Interviewer: The target is an ESX-1 secretion-associated protein from Micromonospora: MSTPTGEEVVAAFEAIATDVSGWRRSSHLLQTAATNARSFGLTGLHFGYLADGAGVTAKYEEIQDLAVRLLSEGASAMDEIAEVLISVIEDYQYTDAEAASGFTTLREPN

The starting antibody Fv, numbered sequentially along each chain, is: VH: EVQLVESGGGLVQPGGSLRLSCAASGLTFDDSRFRWVRQAPGKGLEWVSLIRDDGRTFYADSVKGRFIISRHNSKNILYLQMNSLRAEDTAVYFCARSASGGYLDVWGQGTAVTVSA VL: DIQLTQSPSFLSASVGDRVTITCRASQGNYHLRAWYQQKPGRAPKLLIYADDLLASGVPSRFSGSGSGTVFTLTISSLQPEDFATYYCQQHLFGRWTFGQGTKLEIK

Here is the predicted structure of the unmutated complex.
Amino acid sequence: MSTPTGEEVVAAFEAIATDVSGWRRSSHLLQTAATNARSFGLTGLHFGYLADGAGVTAKYEEIQDLAVRLLSEGASAMDEIAEVLISVIEDYQYTDAEAASGFTTLREPN
Amino acid sequence: EVQLVESGGGLVQPGGSLRLSCAASGLTFDDSRFRWVRQAPGKGLEWVSLIRDDGRTFYADSVKGRFIISRHNSKNILYLQMNSLRAEDTAVYFCARSASGGYLDVWGQGTAVTVSA
Amino acid sequence: DIQLTQSPSFLSASVGDRVTITCRASQGNYHLRAWYQQKPGRAPKLLIYADDLLASGVPSRFSGSGSGTVFTLTISSLQPEDFATYYCQQHLFGRWTFGQGTKLEIK
């Protein structure tokens, strides 16, 4: 198996960083949606006394809680994907000096 | 509410050692990544170390071989063991949670370390 | 040696002003970029992540943008609590780098 070039490593890490940003943006959108869904509170006054007595308000709140939970869990899953992708870059940097020579070349501008 | 509280800073002579602690609350510690960041008096922020949730550790070149980051998951405590201290290690040391993508979304208030003869 | 360069290093402005702080990376084509605010004697606070996303609880007068090796923080109408030092941050090839800071002072 041939060793990738320094340019190939840079291109791969740039693509990974782009994907990380995309997953973080998607997570942010779901977090915002969860916050919005949590804010859609309705009371018995919105459903009227008879409908509230029949459990409509309680059912609405149950469905609302489920939606918030699913959106929040989705956001967390996207954050975990971003974390895994960043760890790929970090693990490459963690290798010994000879395996990191491509990283050293890319880091020298610092 | 997520909180990080550092402790263990103080005055130490060059060549000495010091261990900083960071107590975490309000988070799932085992799933979290943590960094130490320092700030010398009147200066900017400088990255020091990272420990991941899988236990892997990373260090800035300036501290590699002298500092050891570690975690005690059951106590929710992060540590930074600082050995062979030098005057240029004088700084306020912050612990911070590293969110996915490497952003530091929660910071402690910092603990001051002074290395002086 | 070549890292993140913020400009200006000092900025004097009045309440209500619009200000822009610029961060330039010496190289790098893609960017996991963030902005932090730090008040004297306090810890930094995350303002912007992923170039332009507001961190939780950050007022909408803060905004971020980025293109190529340059990214900016804009405060559309300064408030008294916004006078602080601002730091940019970027991830480049496994390293996290902070800019040198921009101190924003009341005029």
């Amino acid at each position: 198996m041939s060793t990738p070039t320094g340019e190939e490593v840079v291109a791969a890490f740039e693509a990974i960083a782009t994907d990380v940003s995309g997953w973080r943006r998607s997570s942010h959108l779901l977090q915002t949606a969860a916050t919005n869904a949590r804010s859609f509170g309705l009371t018995g006054l919105h459903f009227g006394y008879l409908a509230d007595g029949a459990g409509v308000t309680a059912k609405y709140e149950e469905i609302q809680d489920l939606a918030v939970r699913l959106l929040s869990e989705g956001a967390s899953a996207m954050d975990e994907i971003a974390e895994v992708l960043i760890s790929v870059i970090e693990d490459y940097q963690y290798t010994d000096a000879e395996a990191a020579s491509g990283f050293t070349t890319l880091r020298e501008p610092n | 509410e997520v909180q990080l509280v550092e402790s263990g800073g103080g005055l130490v002579q060059p060549g000495g050692s010091l261990r900083l602690s960071c107590a975490a609350s309000g988070l799932t510690f085992d799933d979290s990544r943590f960094r130490w960041v320092r700030q010398a008096p009147g200066k900017g922020l400088e990255w020091v170390s990272l420990i991941r949730d899988d236990g892997r550790t990373f260090y800035a070149d300036s501290v590699k071989g002298r500092f050891i980051i570690s975690r005690h998951n059951s106590k929710n405590i992060l540590y930074l063991q600082m050995n062979s201290l030098r005057a240029e290690d004088t700084a306020v040391y912050f612990c911070a949670r590293s969110a996915s993508g490497g952003y530091l979304d929660v910071w402690g208030q910092g603990t001051a370390v002074t290395v002086s003869a | 040696d070549i890292q993140l360069t913020q400009s200006p290093s000092f900025l004097s402005a009045s309440v209500g002003d619009r200000v822009t702080i610029t961060c330039r990376a010496s190289q790098g084509n893609y960017h996991l970029r963030a902005w932090y605010q730090q008040k004297p004697g306090r810890a930094p606070k995350l303002l912007i992540y992923a170039d332009d996303l507001l961190a939780s609880g950050v007022p909408s007068r803060f905004s971020g943008s980025g293109s190529g090796t340059v990214f900016t923080l804009t405060i559309s109408s300064l408030q008294p609590e916004d006078f602080a030092t601002y730091y940019c941050q970027q991830h480049l090839f496994g390293r996290w780098t902070f800019g040198q800071g921009t101190k924003l002072e009341i005029k």

Designer: No binder here has been made or tested; structures and binding effects alike are predictions.

Interviewer: Light G94, in CDR-L3, only grazes target I89 and Q93. Is the G94A variant predicted to hold on more tightly?

Designer: Seemingly yes, so it becomes the parent sequence. The pose shifts: the backbones of light A94 and L92 hydrogen-bond to target Q93, and light F93 settles against target I86 and I89, though heavy R52 and S100 lose some contacts. Alanine is less flexible than glycine and may steady the loop.

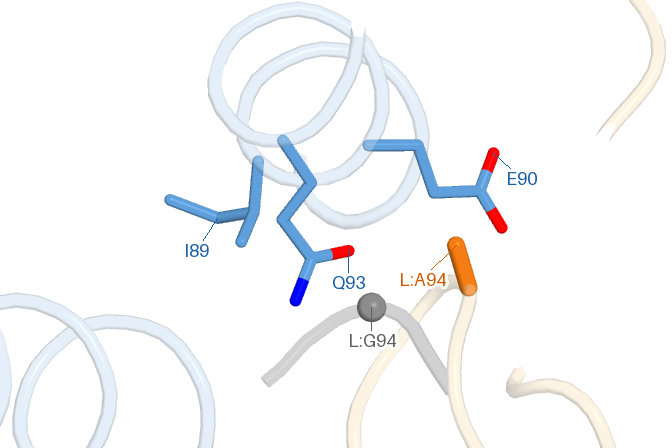
Light G94A near target I89, E90 and Q93, with the old side chain gray, the new orange and target residues blue. Dashes in these pictures mark polar contacts in a single prediction; some don't hold up in repeat predictions, and the text doesn't count them.

Interviewer: Heavy F58 rests on target E90 and Y94, light Y30 on target F13, E14 and A17, and light F93 on target F13, A17, I86 and I89. Is heavy F58W + light Y30G + light F93G predicted to bind better?

Designer: No, comparably, and the parent stays. In a shifted pose, the tryptophan covers the same residues while both glycines make little contact. Those light-chain rings may be dispensable, or other changes may mask their loss.

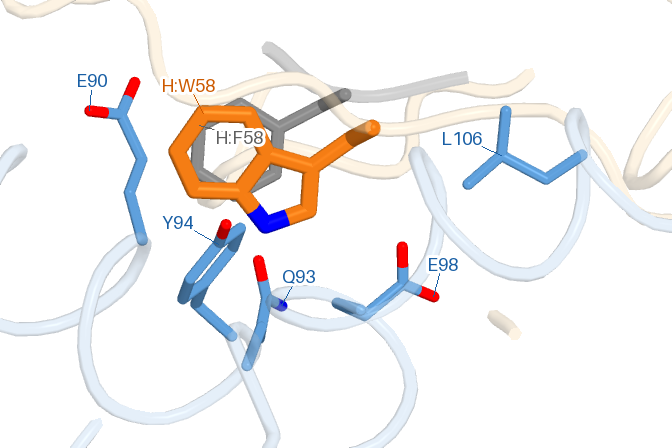
Heavy F58W near target E90, Q93 and Y94.

Interviewer: Heavy R52 bonds to target S87, E90 and D91, heavy T57 brushes target Y94, and light L32 lies against target A17, V20 and S21. Going by predicted affinity, is heavy R52G + heavy T57V + light L32S worth synthesizing?

Designer: No, it is predicted to bind far worse, and no reliable pose emerges. Removing both arginine's salt bridges and leucine's hydrophobic packing could explain that, but no single substitution can be blamed.

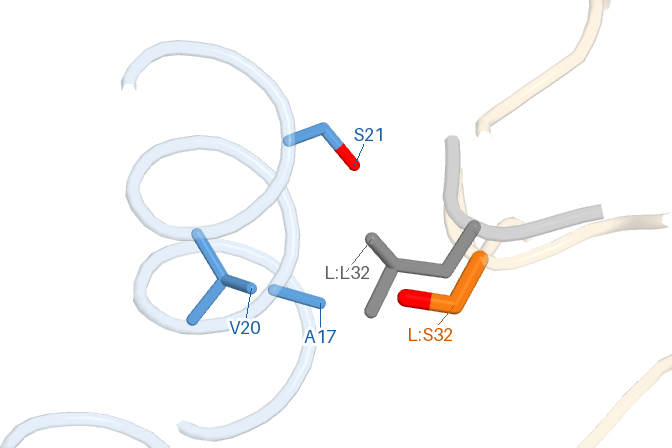
Light L32S near target A17, V20 and S21.

Interviewer: Light R95, in CDR-L3, forms a salt bridge with target E108. Does R95Y tighten the modelled grip?

Designer: Seemingly yes, and it joins the parent sequence. The tyrosine packs against target Q93, as heavy F58 now does, and heavy R52 gains packing on target E90. Snug contact with the helix may be worth more than a salt bridge to a loop.

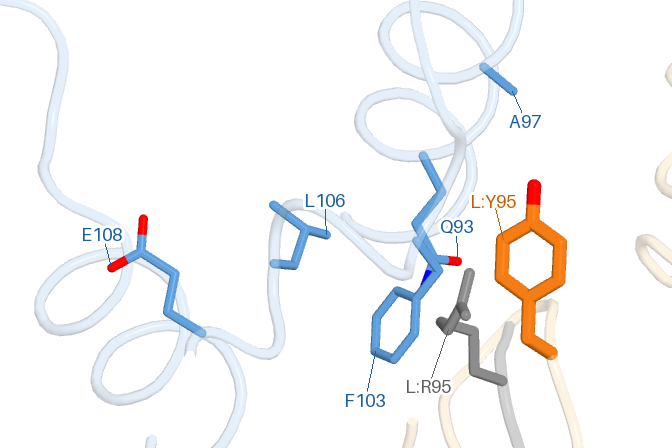
Light R95Y near target Q93, A97 and E108.

Interviewer: Heavy F58, in CDR-H2, now covers target E90, Q93 and Y94. Is F58L predicted to be the better binder?

Designer: No, it is predicted to be far worse. Leucine only skims target Y94 and A97, and hydrogen bonds from heavy R52 to target S87 and light Y49 to target H28 disappear. This surface seems to need a broad, flat ring.

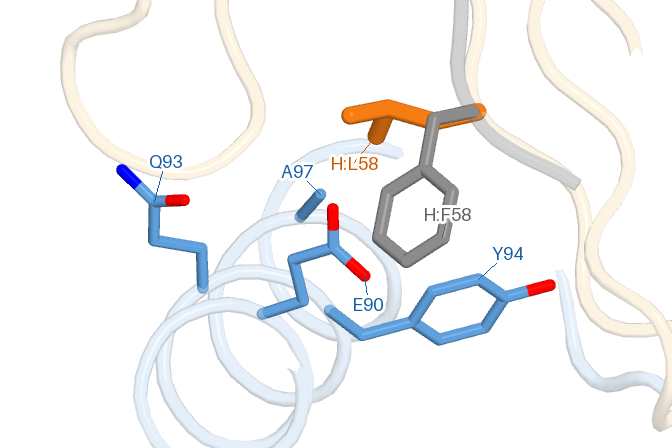
Heavy F58L near target E90, Q93, Y94 and A97.

Interviewer: Heavy G101 grazes target I86, light G28 grazes target E14, and light F93 sits against target F13, A17, I86 and I89. Is heavy G101L + light G28H + light F93R worth making?

Designer: No, it is expected to bind far worse, with no dependable pose. A charge in that hydrophobic patch could be costly, as could bulk replacing either glycine; the effects can't be separated.

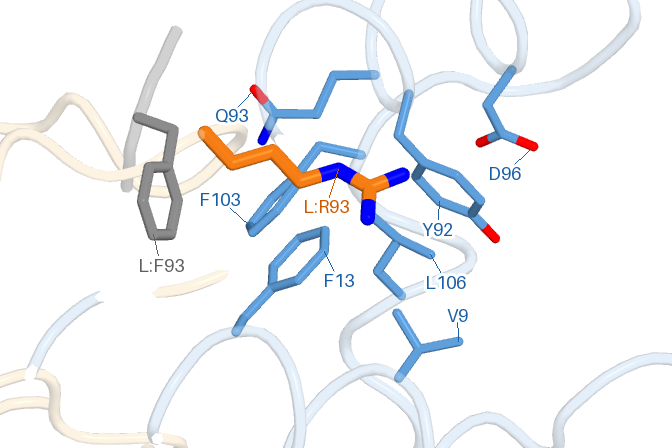
Light F93R laid onto the parent's pose, near target F13, Y92 and Q93.

Interviewer: Heavy S100, in CDR-H3, lightly touches target R24, D79, E83 and I86. Is S100A expected to hold on more tightly?

Designer: Seemingly not; its predicted grip stays similar, so serine remains. Alanine packs against target E83 and its backbone hydrogen-bonds to target R24, suggesting the hydroxyl isn't essential.

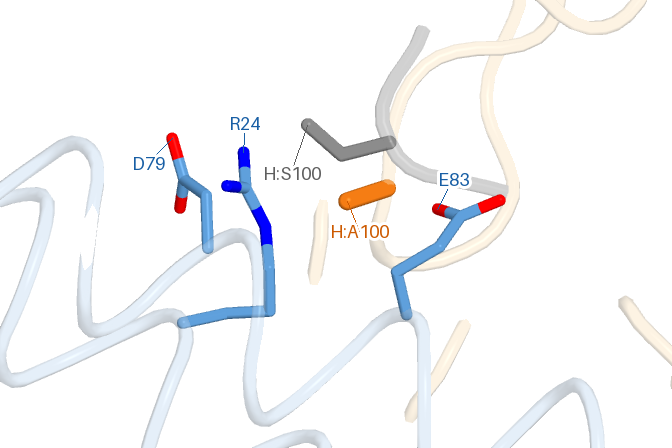
Heavy S100A near target R24, D79 and E83.

Interviewer: Back to heavy F58, over target E90, Q93 and Y94. Is F58W alone predicted to be better?

Designer: No, comparable, so the parent stands. Tryptophan packs against target E90 and Y94 and hydrogen-bonds to E90's backbone, but packing on Q93 goes, as does heavy R52's on E90. Either aromatic ring appears to serve.

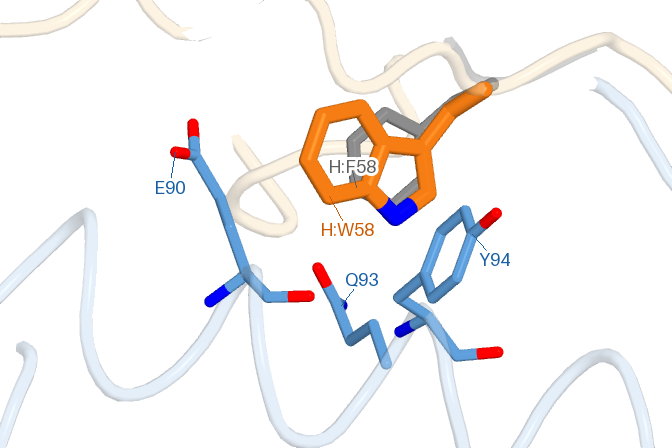
Heavy F58W near target E90, Q93 and Y94.

Interviewer: Light N29, in CDR-L1, has a backbone hydrogen bond with target E14. Is N29K worth synthesizing?

Designer: Probably not; predicted binding looks unchanged. Lysine trades that bond for packing against target V10 and E14, and forms no salt bridge despite the nearby acid.

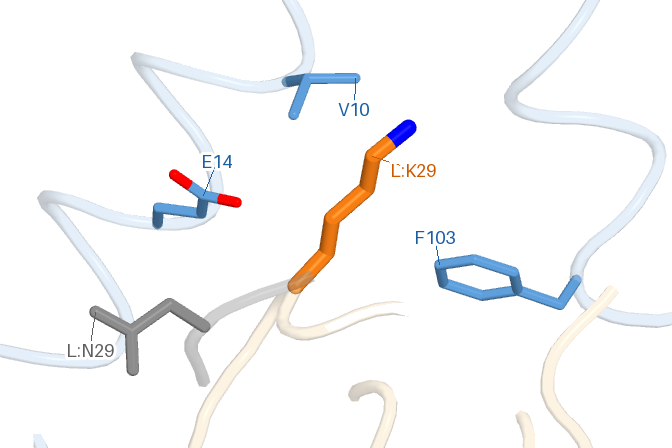
Light N29K near target V10 and E14.

Interviewer: Light L92 hydrogen-bonds through its backbone to target Q93. Is L92V predicted to grip more tightly?

Designer: Seemingly not; it holds about as well in the model. Valine keeps the bond, plausibly because a backbone contact depends little on the side chain.

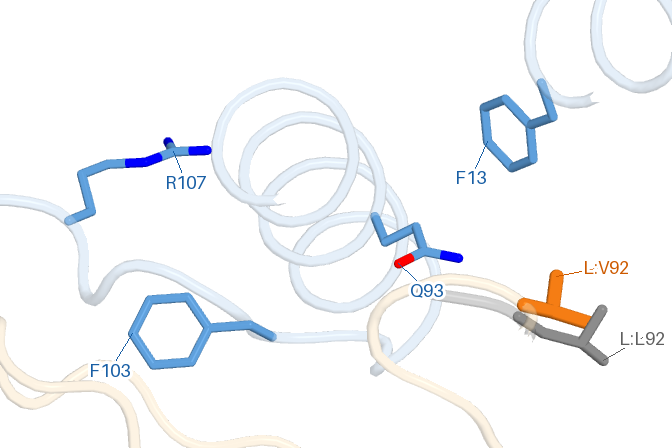
Light L92V near target F13 and Q93.

Interviewer: The parent still has light N29 bonded to target E14. Is N29I predicted to bind better?

Designer: No, comparably. Isoleucine loses the bond and just brushes target V10, F13 and E14, so that bond seems to contribute little.

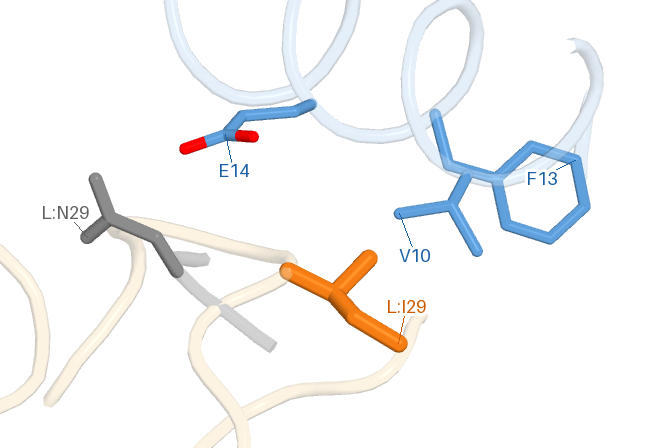
Light N29I near target V10, F13 and E14.

Interviewer: Heavy F58 covers target E90, Q93 and Y94; heavy Y103, in CDR-H3, has no stable contact; light F93 meets target F13, A17, I86 and I89. Is heavy F58W + heavy Y103E + light F93G worth synthesizing?

Designer: Likely yes: it is predicted to bind better, and all three enter the parent sequence. The pose shifts, heavy E103 forms a salt bridge with target R24, and heavy W58 hydrogen-bonds to target E90's backbone. Light G93 makes little contact, but light L92 now packs against target I89, and light Y49 against target R24. The salt bridge is a tempting explanation, since F58W alone looks neutral, but Y103E is never tried by itself.

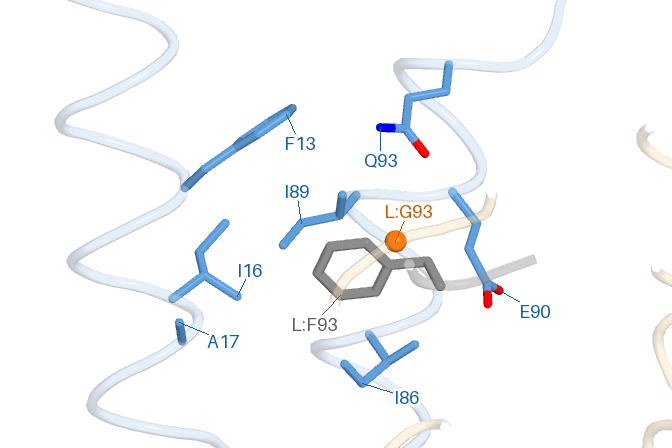
Light F93G near target F13, A17, I86 and I89.

Interviewer: Heavy R56 pairs with target D91 and leans on target Y94. Light L32 contacts target A17, V20, S21 and I86, and light G93 grazes target I89, E90 and Q93. Is heavy R56E + light L32F + light G93V expected to hold on more tightly?

Designer: Seemingly not; its predicted grip loosens greatly. In a shifted pose, light F32 keeps most of leucine's contacts and light V93 adds packing, but heavy E56 disengages and heavy W58 loses target E90. Repulsion between the new glutamate and target D91 is plausible, though the bulkier light-chain residues may share the blame.

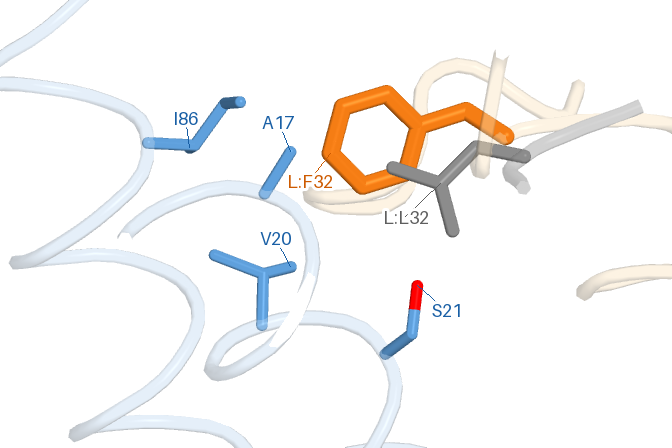
Light L32F near target A17, V20, S21 and I86, with the old binder laid onto the new pose.

Interviewer: In this parent too, light N29's backbone bonds to target E14. Is N29D predicted to be better?

Designer: No, comparable. The bond survives, and an acid beside target E14 carries no evident penalty, perhaps because the side chain is exposed to solvent.

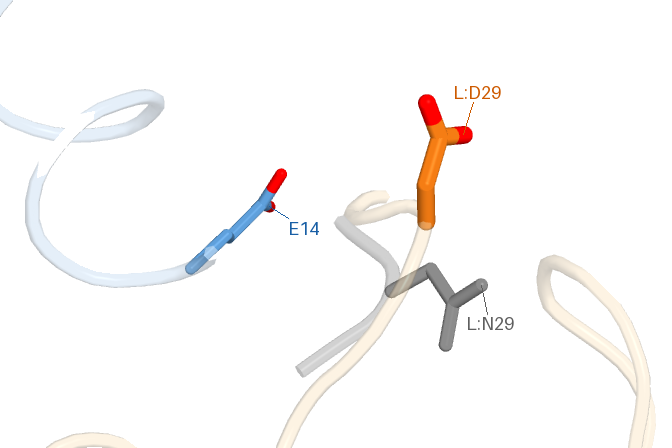
Light N29D near target E14.

Interviewer: And replacing that E14-bonded asparagine with light N29I in this parent: is that worth making?

Designer: Probably not; computed binding looks unchanged. Isoleucine makes no lasting contact, while light H31 gains a hydrogen bond to target T18. The position appears indifferent to charge and polarity.

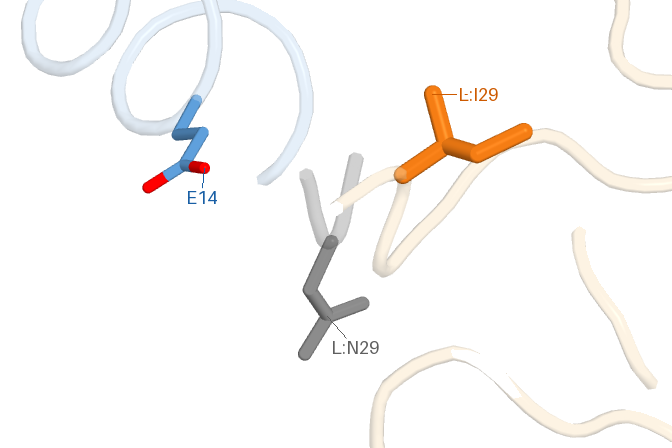
Light N29I near target E14.

Interviewer: Light H91, in CDR-L3, has no stable target contact in this parent. Does H91G tighten the modelled grip?

Designer: Seemingly not; it stays similar. Glycine makes no contact either, but the pose shifts, bringing target R107 against light Y95 and into a salt bridge with heavy D61. R107 also nears the like-charged heavy K64, which may offset the gain.

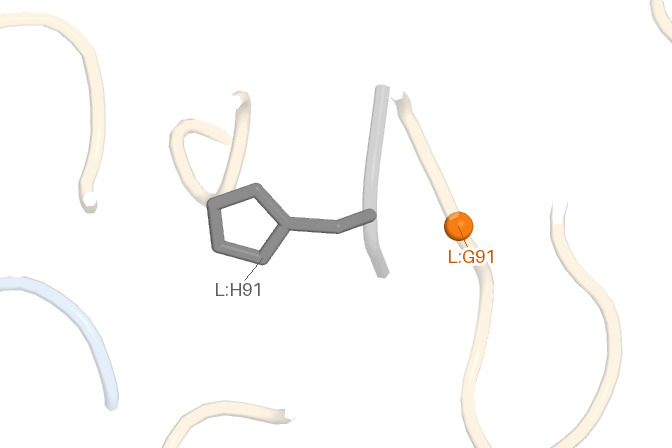
Light H91G, with no target residue close enough to draw.

Interviewer: Light Y30 now only skims target E14 and A17. Is Y30L predicted to be the better binder?

Designer: No, comparable. Leucine just grazes target E14, so neither side chain seems to matter much in this pose.

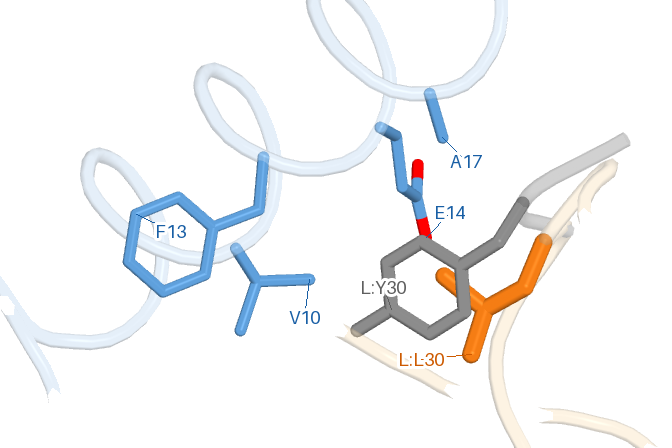
Light Y30L near target E14 and A17.

Interviewer: Which design comes out best overall?

Designer: The one carrying heavy F58W + heavy Y103E + light F93G + light G94A + light R95Y. It is predicted to bind far better than the start, with moderate confidence in the modelled interface.

Its sequence is: VH: EVQLVESGGGLVQPGGSLRLSCAASGLTFDDSRFRWVRQAPGKGLEWVSLIRDDGRTWYADSVKGRFIISRHNSKNILYLQMNSLRAEDTAVYFCARSASGGELDVWGQGTAVTVSA VL: DIQLTQSPSFLSASVGDRVTITCRASQGNYHLRAWYQQKPGRAPKLLIYADDLLASGVPSRFSGSGSGTVFTLTISSLQPEDFATYYCQQHLGAYWTFGQGTKLEIK

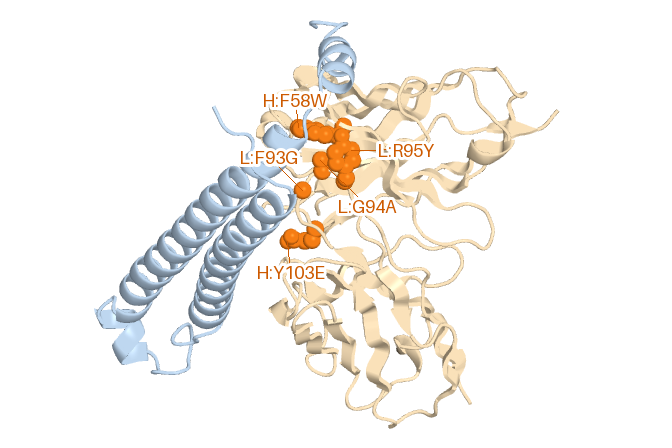
The final complex, with the target pale blue, the binder pale orange and side chains that differ from the start as orange spheres.

Interviewer: What does this target want from a binder?

Designer: The predictions favor matching its charged helices. Heavy R33, R52 and R56 meet target E90 and D91, while heavy E103 and light D52 meet target R24 and R25. Heavy 58 needs an aromatic ring over target E90 and Y94. In CDR-L3, alanine at 94 and tyrosine at 95 are favored, both engaging target Q93. Light L32 supplies hydrophobic packing against target A17, V20 and I86, and light Y49 and L53 cover the area around target H28.

Light 29, 30, 91 and 92 and heavy 100 appear to tolerate the substitutions tried, without gain. The predictions argue against leucine at heavy 58. Less certainly, because these come only in combinations, they discourage removing the CDR-H2 arginines, making light 32 small and polar, putting a charge at light 93, or adding bulk at heavy 101 or light 28.